Side-chain substitutions in a nanobody directed at ribosomal protein uS10

The target is protein uS10 of the small ribosomal subunit, from Bacilli: MAKQKIRIRLKAYDHRILDQSAEKIVDTAKRSGAEVSGPIPLPTERNVFTILRAVHKYKDSREQFEMRTHKRLIDIVNPTPQTVDSLMRLDLPSGVDIEIKL

The starting binder is a nanobody of 115 residues: EVQLVESGGGLVQTGDSLRLSCAASGSFSSALSMAWFRQAPGKQRELVARVDILGSPTYADFAKVRFTISRDTAKQTVYLQMSSLRPEDTAVYYCAVRGASRSYWGQGTQVTVSS

Backbone model:
Amino acid sequence: MAKQKIRIRLKAYDHRILDQSAEKIVDTAKRSGAEVSGPIPLPTERNVFTILRAVHKYKDSREQFEMRTHKRLIDIVNPTPQTVDSLMRLDLPSGVDIEIKL
Amino acid sequence: EVQLVESGGGLVQTGDSLRLSCAASGSFSSALSMAWFRQAPGKQRELVARVDILGSPTYADFAKVRFTISRDTAKQTVYLQMSSLRPEDTAVYYCAVRGASRSYWGQGTQVTVSS
């Protein structure tokens, strides 16, 4: 019989809040009696942006900024309705994007 | 961003059946829970039924016998089958979807049950 699984992908620019959120999810799922795999780090996305800036009296100043999107994967195996209820009660910080798949 | 589109409401007579539908559009992410609430004039909004991502339903006491909630996860759609409708079921019915960190609400659909 195939095990039921909830797959959660977390993304954030701030790896510290990402890891805190991942830990909360893992701990909550484990306390509900589900098996948990992860958090597994996924490849970081990098985007480079160039903006035109005026600094003091200088014009046409340009800077490059790098935005890194950190990612984590969590699998919750054999979740119960209690597992789902506990996940819904979690307070997760803003700035963490969460995708949930079956 | 998730948008919810409710349908299926209307005017019916006592004893009739109605099926409400609510389709969630937007993200590929699955909702942790999908639910129906209702609010009659002058009353507080109350839960009718909820179904979680695992397919486990929860019903308010008044709904346990006469109403059935279901969801189609592939379509991100939740249904409420209402049977043996009574005038006290007259209300605006709201679809609610719980994602990972926040909830989304529909505009509501009016259900009116005449004597």
């Amino acid at each position: 019989m195939a095990k039921q699984k909830i797959r959660i992908r977390l993304k954030a620019y701030d790896h510290r809040i990402l890891d805190q959120s991942a830990e909360k999810i893992v701990d909550t799922a484990k306390r509900s009696g589900a098996e948990v795999s992860g958090p597994i780090p996924l490849p970081t996305e990098r985007n480079v942006f160039t903006i035109l800036r005026a600094v003091h009296k200088y014009k046409d100043s340009r800077e490059q900024f790098e935005m890194r999107t950190h990612k984590r994967l969590i699998d919750i195996v054999n979740p119960t309705p209690q597992t789902v209820d506990s996940l819904m009660r979690l307070d997760l910080p803003s700035g963490v994007d969460i995708e949930i798949k079956l | 961003e998730v948008q919810l589109v409710e349908s299926g409401g209307g005017l019916v007579q006592t004893g009739d059946s109605l099926r409400l539908s609510c389709a969630a559009s937007g993200s590929f992410s699955s909702a942790l829970s999908m639910a129906w609430f209702r609010q009659a004039p002058g009353k507080q909004r109350e839960l009718v039924a909820r179904v979680d991502i695992l397919g486990s339903p929860t019903y308010a006491d008044f709904a346990k016998v006469r109403f059935t909630i279901s969801r189609d996860t592939a379509k991100q759609t939740v249904y409420l089958q209402m049977s043996s409708l009574r005038p006290e079921d007259t209300a605006v019915y709201y679809c609610a979807v719980r994602g990972a960190s926040r909830s989304y609400w529909g505009q509501g659909t009016q259900v009116t049950v005449s004597s």

Residues are numbered sequentially along each chain, without an antibody numbering scheme. The site is a largely nonpolar surface that includes the target's P81, V84 and M88 on a helix and its I98 and I100 on a strand. All three of the binder's complementarity-determining regions (CDRs) reach it. Every structure and binding effect described here is computed, and none is measured. Each design alters the parent sequence, meaning the best binder found up to that point.

1. The first design is I53S/L54M, in CDR2. Binder I53 rests against target V84 and L102, and L54 against target Q4, P79, T80, P81 and V84. If these substitutions are introduced, the target is predicted to find the binder a far looser partner. No reliable pose emerges. Serine removes much nonpolar surface and methionine changes the shape of its neighbour, so either could be responsible.

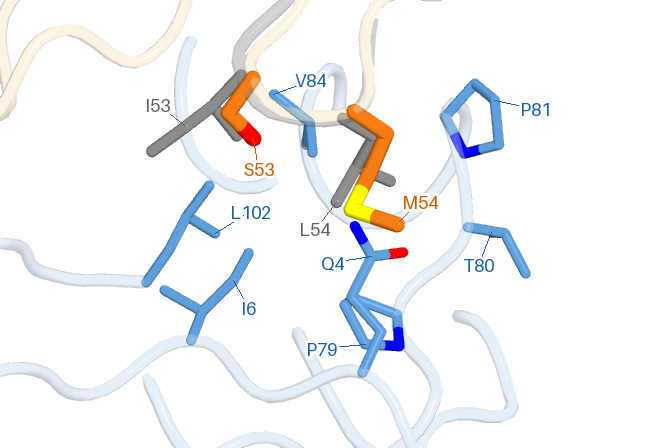
I53S/L54M laid onto the parent's pose near target P81, V84 and L102, with old side chains gray, new ones orange and target residues blue. Each close-up shows one of several predicted models, with close polar atoms joined by dashes; a bond that most other predictions lack is treated as absent in the text.

2. S33T/I53Y alters S33 in CDR1, which lies against target M88, and I53, beside target V84 and L102. Once both changes are made, the binder is expected to grip far more loosely than the parent sequence. Its placement becomes uncertain. The tyrosine ring may be too bulky here, although the threonine cannot be excluded as a cause.

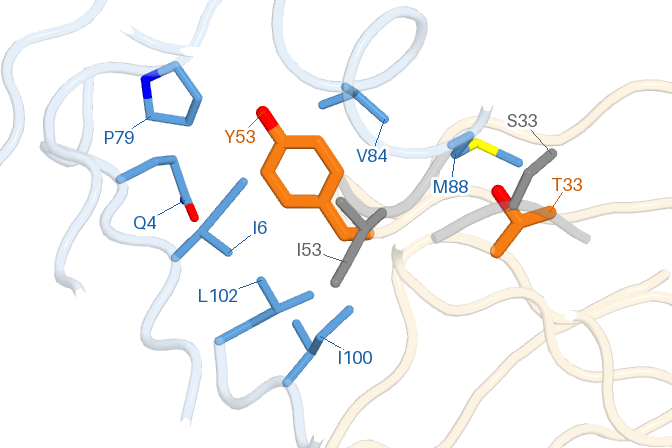
S33T/I53Y near target V84, M88 and L102.

3. S33A/R98S changes two residues that touch target M88; R98, in CDR3, also hydrogen-bonds to its backbone. With both substitutions present, the predicted hold stays about the same. Both new residues still touch M88, but the hydrogen bond disappears. Neither that bond nor the S33 hydroxyl seems essential, and the parent sequence is retained.

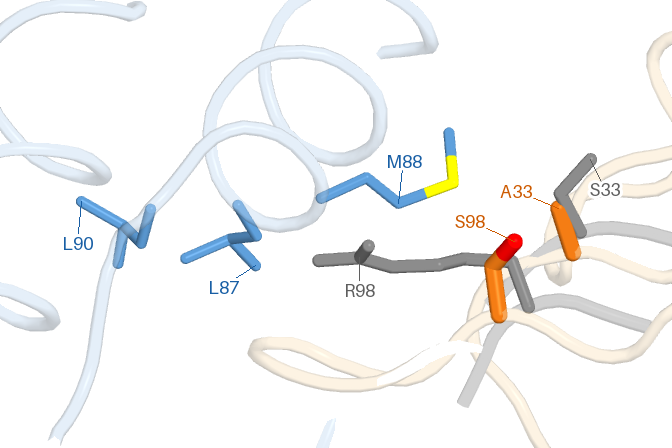
S33A/R98S beside target L87, M88 and L90.

4. L32F replaces a CDR1 leucine nestled among target V84, M88 and I100. The substitution is predicted to reduce affinity. The model cannot place this binder with confidence. Both side chains are hydrophobic, so the likely difficulty is fitting a larger, flat ring into this space.

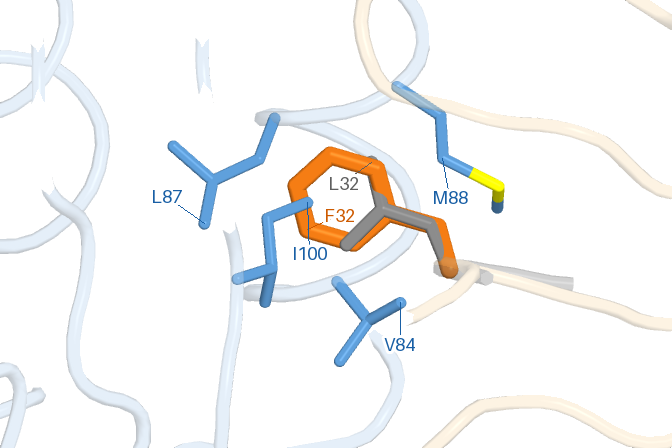
L32F among target V84, L87, M88 and I100.

5. S56Y enlarges a CDR2 serine that touches target P81. It yields a binder expected to grip about as firmly as the parent sequence, and it is not kept. The tyrosine also touches only P81, which suggests a peripheral position with room to spare.

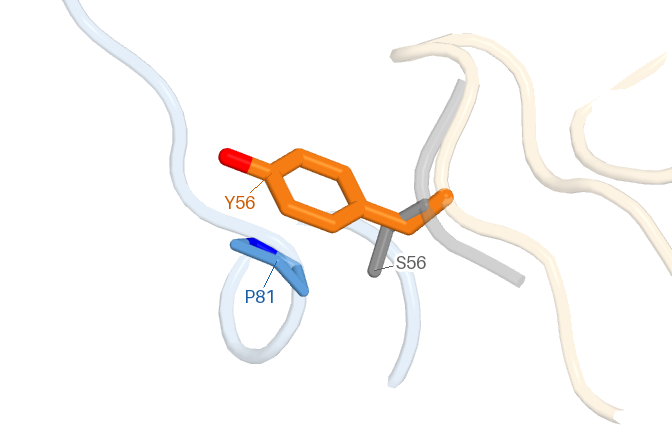
S56Y beside target P81.

6. I53L/A100E alters I53, against target V84 and L102, and A100 in CDR3, against target I98 and I100. After these substitutions, the binder is predicted to bind far more loosely. No dependable pose is found. A glutamate would be costly to bury among isoleucines, though the shifted branch of leucine may also matter.

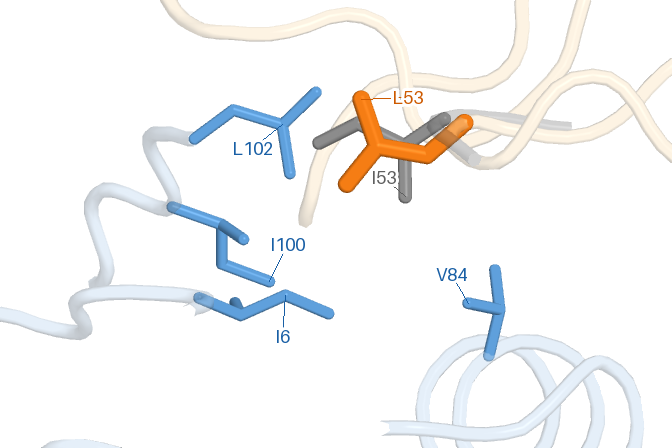
I53L near target I6, V84, I100 and L102.

7. P57L replaces a CDR2 proline that has no persistent contact with the target. If it is introduced, the target is expected to find an essentially unchanged partner. The leucine makes no lasting contact either, and binder S29 and A100 lose contacts with target I100 at no evident cost. The parent sequence stands.

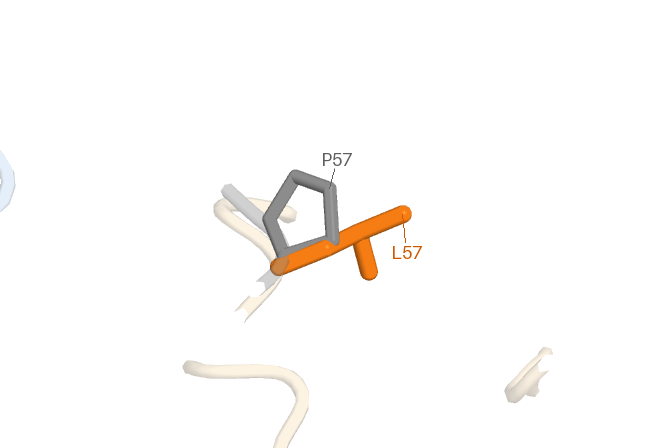
P57L, with no target residue close enough to be drawn.

8. D52Y/L54K changes D52 in CDR2, which only grazes target P81 and V84, and L54, which covers target Q4, P79 to P81 and V84. Once both are made, the modelled grip is far looser than that of the parent sequence. The pose is unresolved. A lysine charge on this mostly nonpolar patch is a plausible cause, but the two effects are not separated.

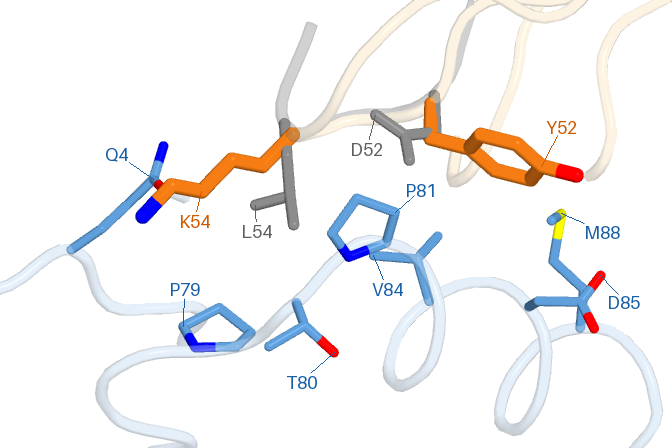
D52Y/L54K laid onto the parent's pose near target P79, P81, V84 and M88.

9. D52R reverses the charge of the same aspartate, at the margin of target P81 and V84. With arginine present, the hold is predicted to loosen greatly. There is no trustworthy pose to explain this, although a long cationic side chain may sit poorly against these nonpolar residues.

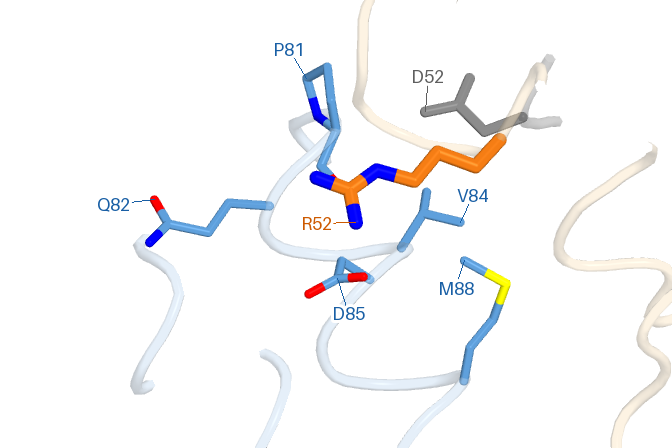
D52R laid onto the parent's pose near target P81, V84, D85 and M88.

10. L32I/I53V makes conservative changes to L32, which touches target V84, M88 and I100, and I53, which touches target V84 and L102. The pair is computed to be strongly affinity-reducing. No convincing complex forms in the model. Since both residues remain aliphatic, at least one position appears to demand a particular shape.

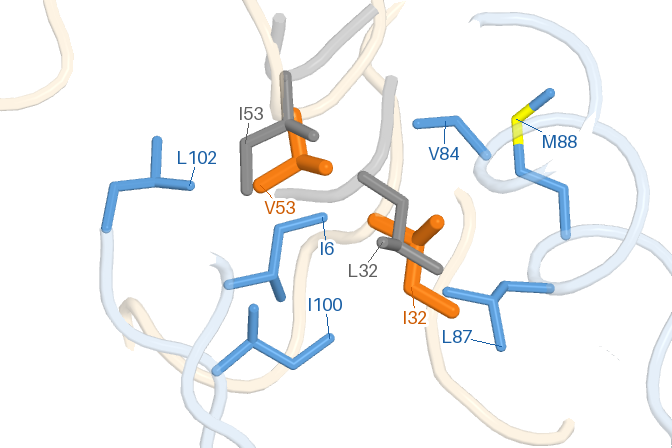
L32I/I53V near target V84, M88, I100 and L102.

11. A100M lengthens the CDR3 alanine that meets target I98 and I100. It yields a binder predicted to grip more firmly than the parent sequence. The methionine keeps both contacts and reaches target I8, I25, L87 and L92, while binder S101 gains hydrogen bonds to the backbone of target L90 and L92. The flexible chain probably fills a hydrophobic pocket that alanine leaves empty. This design becomes the parent sequence.

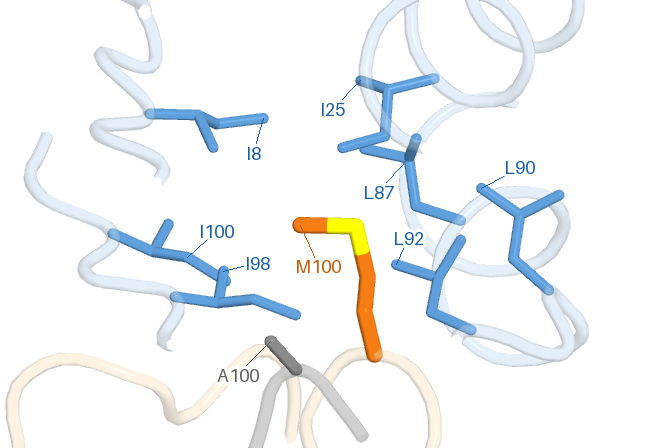
A100M among target I8, I25, L87, L92, I98 and I100.

12. L54H puts an imidazole in place of the leucine covering target Q4, P79 to P81 and V84. After the substitution, predicted binding is far looser. Histidine hydrogen-bonds to target Q4 and the P79 backbone and still touches T80 and P81, but both it and binder D52 lose contact with V84. The new polar bonds apparently fail to repay the lost nonpolar packing.

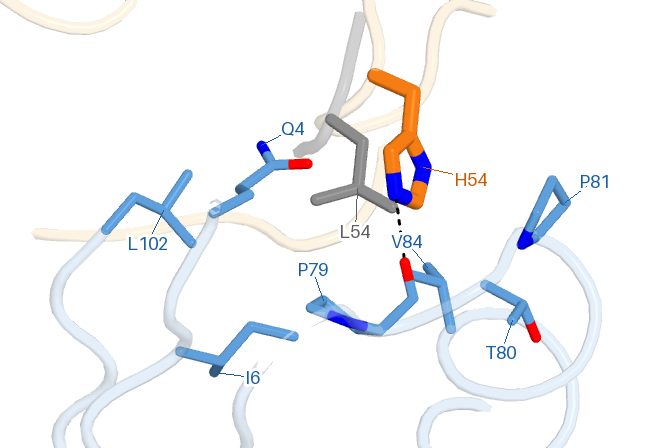
L54H near target Q4, P79, T80, P81 and V84.

13. D52Y/G99L replaces D52, which now rests on target V84, and G99 in CDR3, which scarcely reaches target M88. If both are introduced, the target is predicted to find the binder a tighter partner. Y52 lies against target M88 and L99 against target I100. Added nonpolar surface is the likely benefit, although neither substitution can be credited alone. The tolerance of Y52 here points to the lysine in design 8, though the parent differs. Both substitutions are carried forward.

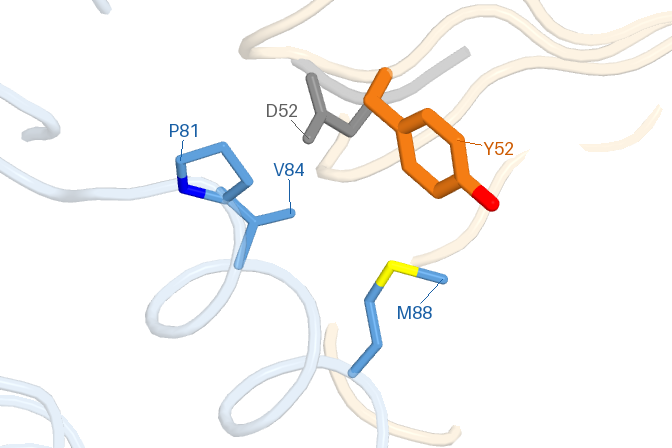
D52Y near target P81, V84 and M88.

14. M34E/P57T changes one residue in CDR1 and one in CDR2, neither in steady contact with the target. Once they are made, the binder is expected to grip more tightly than the parent sequence. The new residues also stay clear of the target, but binder S30 gains contact with target I100, L54 with target P81, and S101 hydrogen-bonds to target D91. The loops may settle differently, but the contacts do not show how. Both substitutions join the parent sequence.

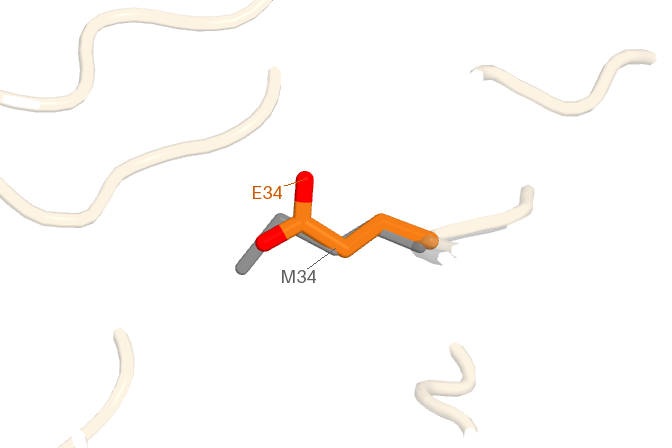
M34E, with no target residue close enough to be drawn.

15. S101H/R102L alters two CDR3 residues. S101 hydrogen-bonds to target D91 and the backbone of M88 and L90; R102 bonds to the backbone of target P93 and V96 and lies against I98. With both changes present, the predicted hold loosens. H101 takes over the bonds to P93 and V96, the new leucine hardly meets the target, and binder M100 loses target I8 and L90. One residue seems unable to do the work previously shared by two.

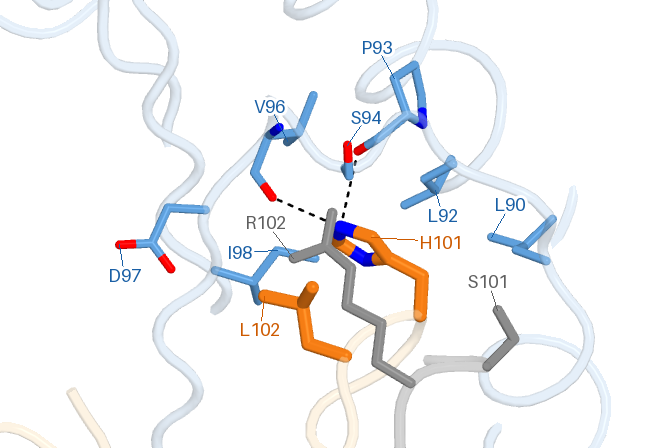
S101H/R102L near target L90, L92, P93, V96 and I98.

16. M100G/S101T changes M100, enclosed by target I8, I25, L87, L90 and I98, and S101, bonded to target M88, L90 and D91. The pair is predicted to reduce affinity greatly. Glycine merely brushes target I98 and I100, and threonine touches L92 without the serine's hydrogen bonds. The emptied pocket and the lost bonds probably both contribute.

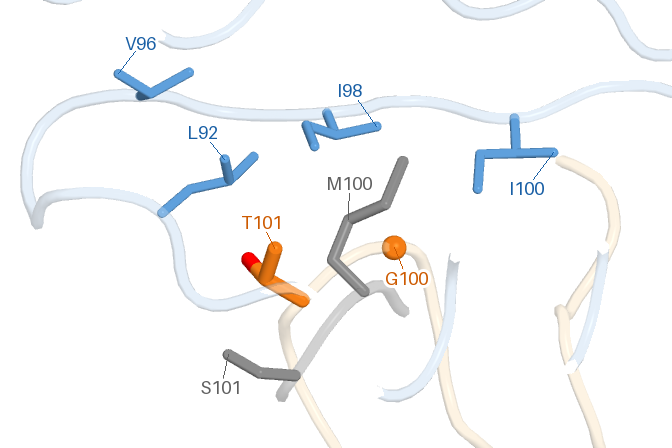
M100G/S101T near target L92, V96, I98 and I100, with the old binder laid onto the new pose.

17. L54I moves the branch point of the leucine lying on target P79 to P81 and V84. It yields a binder expected to grip less firmly than the parent sequence. Isoleucine keeps these contacts and adds target Q4 and I6, but binder S29, S30 and L99 lose contacts with target I100. The local gain may come from a shift that disturbs the other loops.

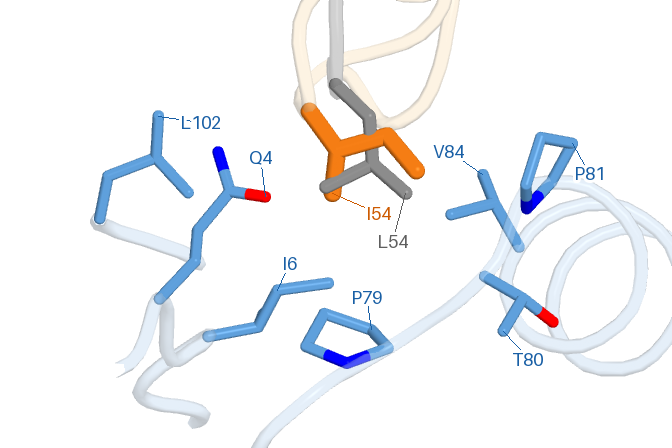
L54I near target Q4, I6, P79, P81 and V84.

18. L99Y/M100L alters L99, against target I100, and M100, in the pocket lined by target I8, I25, L87, L90 and I98. After these substitutions, the binder is predicted to bind more loosely. Y99 still touches target I100, while L100 gains target L92 but no longer reaches I8. Branched leucine may fill the pocket less deeply than methionine, though the tyrosine could share the cost.

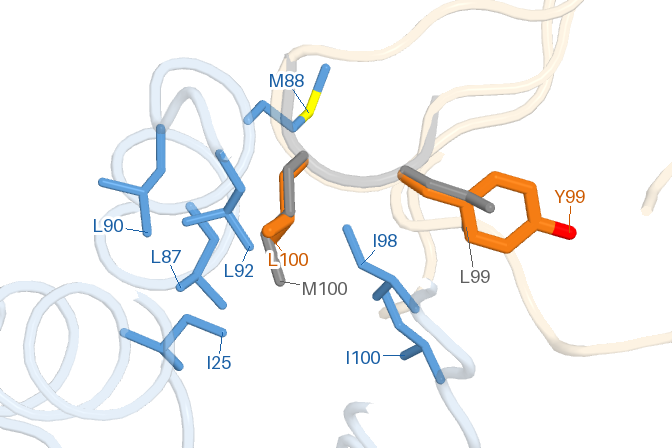
L99Y/M100L near target I25, L87, L92, I98 and I100.

The best binder overall is design 14, carrying M34E/D52Y/P57T/G99L/A100M. It has a confidently modelled interface and is predicted to bind far better than the starting nanobody.

Its sequence is: EVQLVESGGGLVQTGDSLRLSCAASGSFSSALSEAWFRQAPGKQRELVARVYILGSTTYADFAKVRFTISRDTAKQTVYLQMSSLRPEDTAVYYCAVRLMSRSYWGQGTQVTVSS

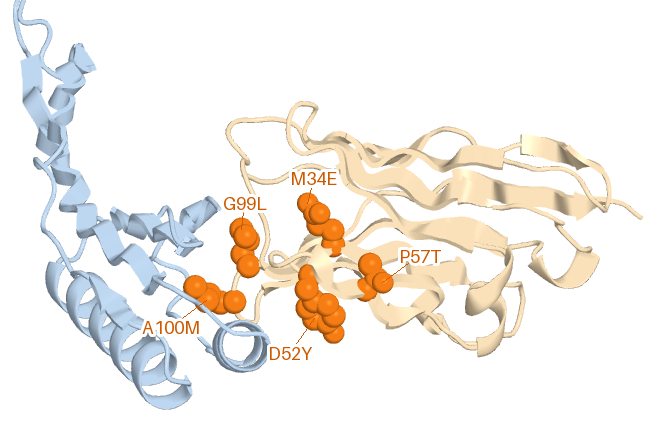
The final complex, with the target pale blue, the binder pale orange and the side chains that differ from the start as orange spheres.

Against this target, the predictions favor a long, flexible, nonpolar side chain at binder position 100, where methionine enters the pocket formed by target I8, I25, L87, L90 and I98. Beside it they favor S101 and R102, which hydrogen-bond along the target's backbone between M88 and V96. Binder L32, I53 and L54 supply closely fitted aliphatic packing on the helix and nearby residues, and are best retained: leucine outperforms each single replacement at 32 and 54, while every design altering 53, always alongside another change, fares far worse. Y52 with L99 is favored as added cover for target M88 and I100, and E34 with T57 as a pair that seems to act indirectly. Positions 33, 56 and 98 appear more tolerant. The predictions argue against emptying the pocket, placing charges on the nonpolar patches, putting rings at 32 or 54, and trading hydrophobic packing for extra hydrogen bonds.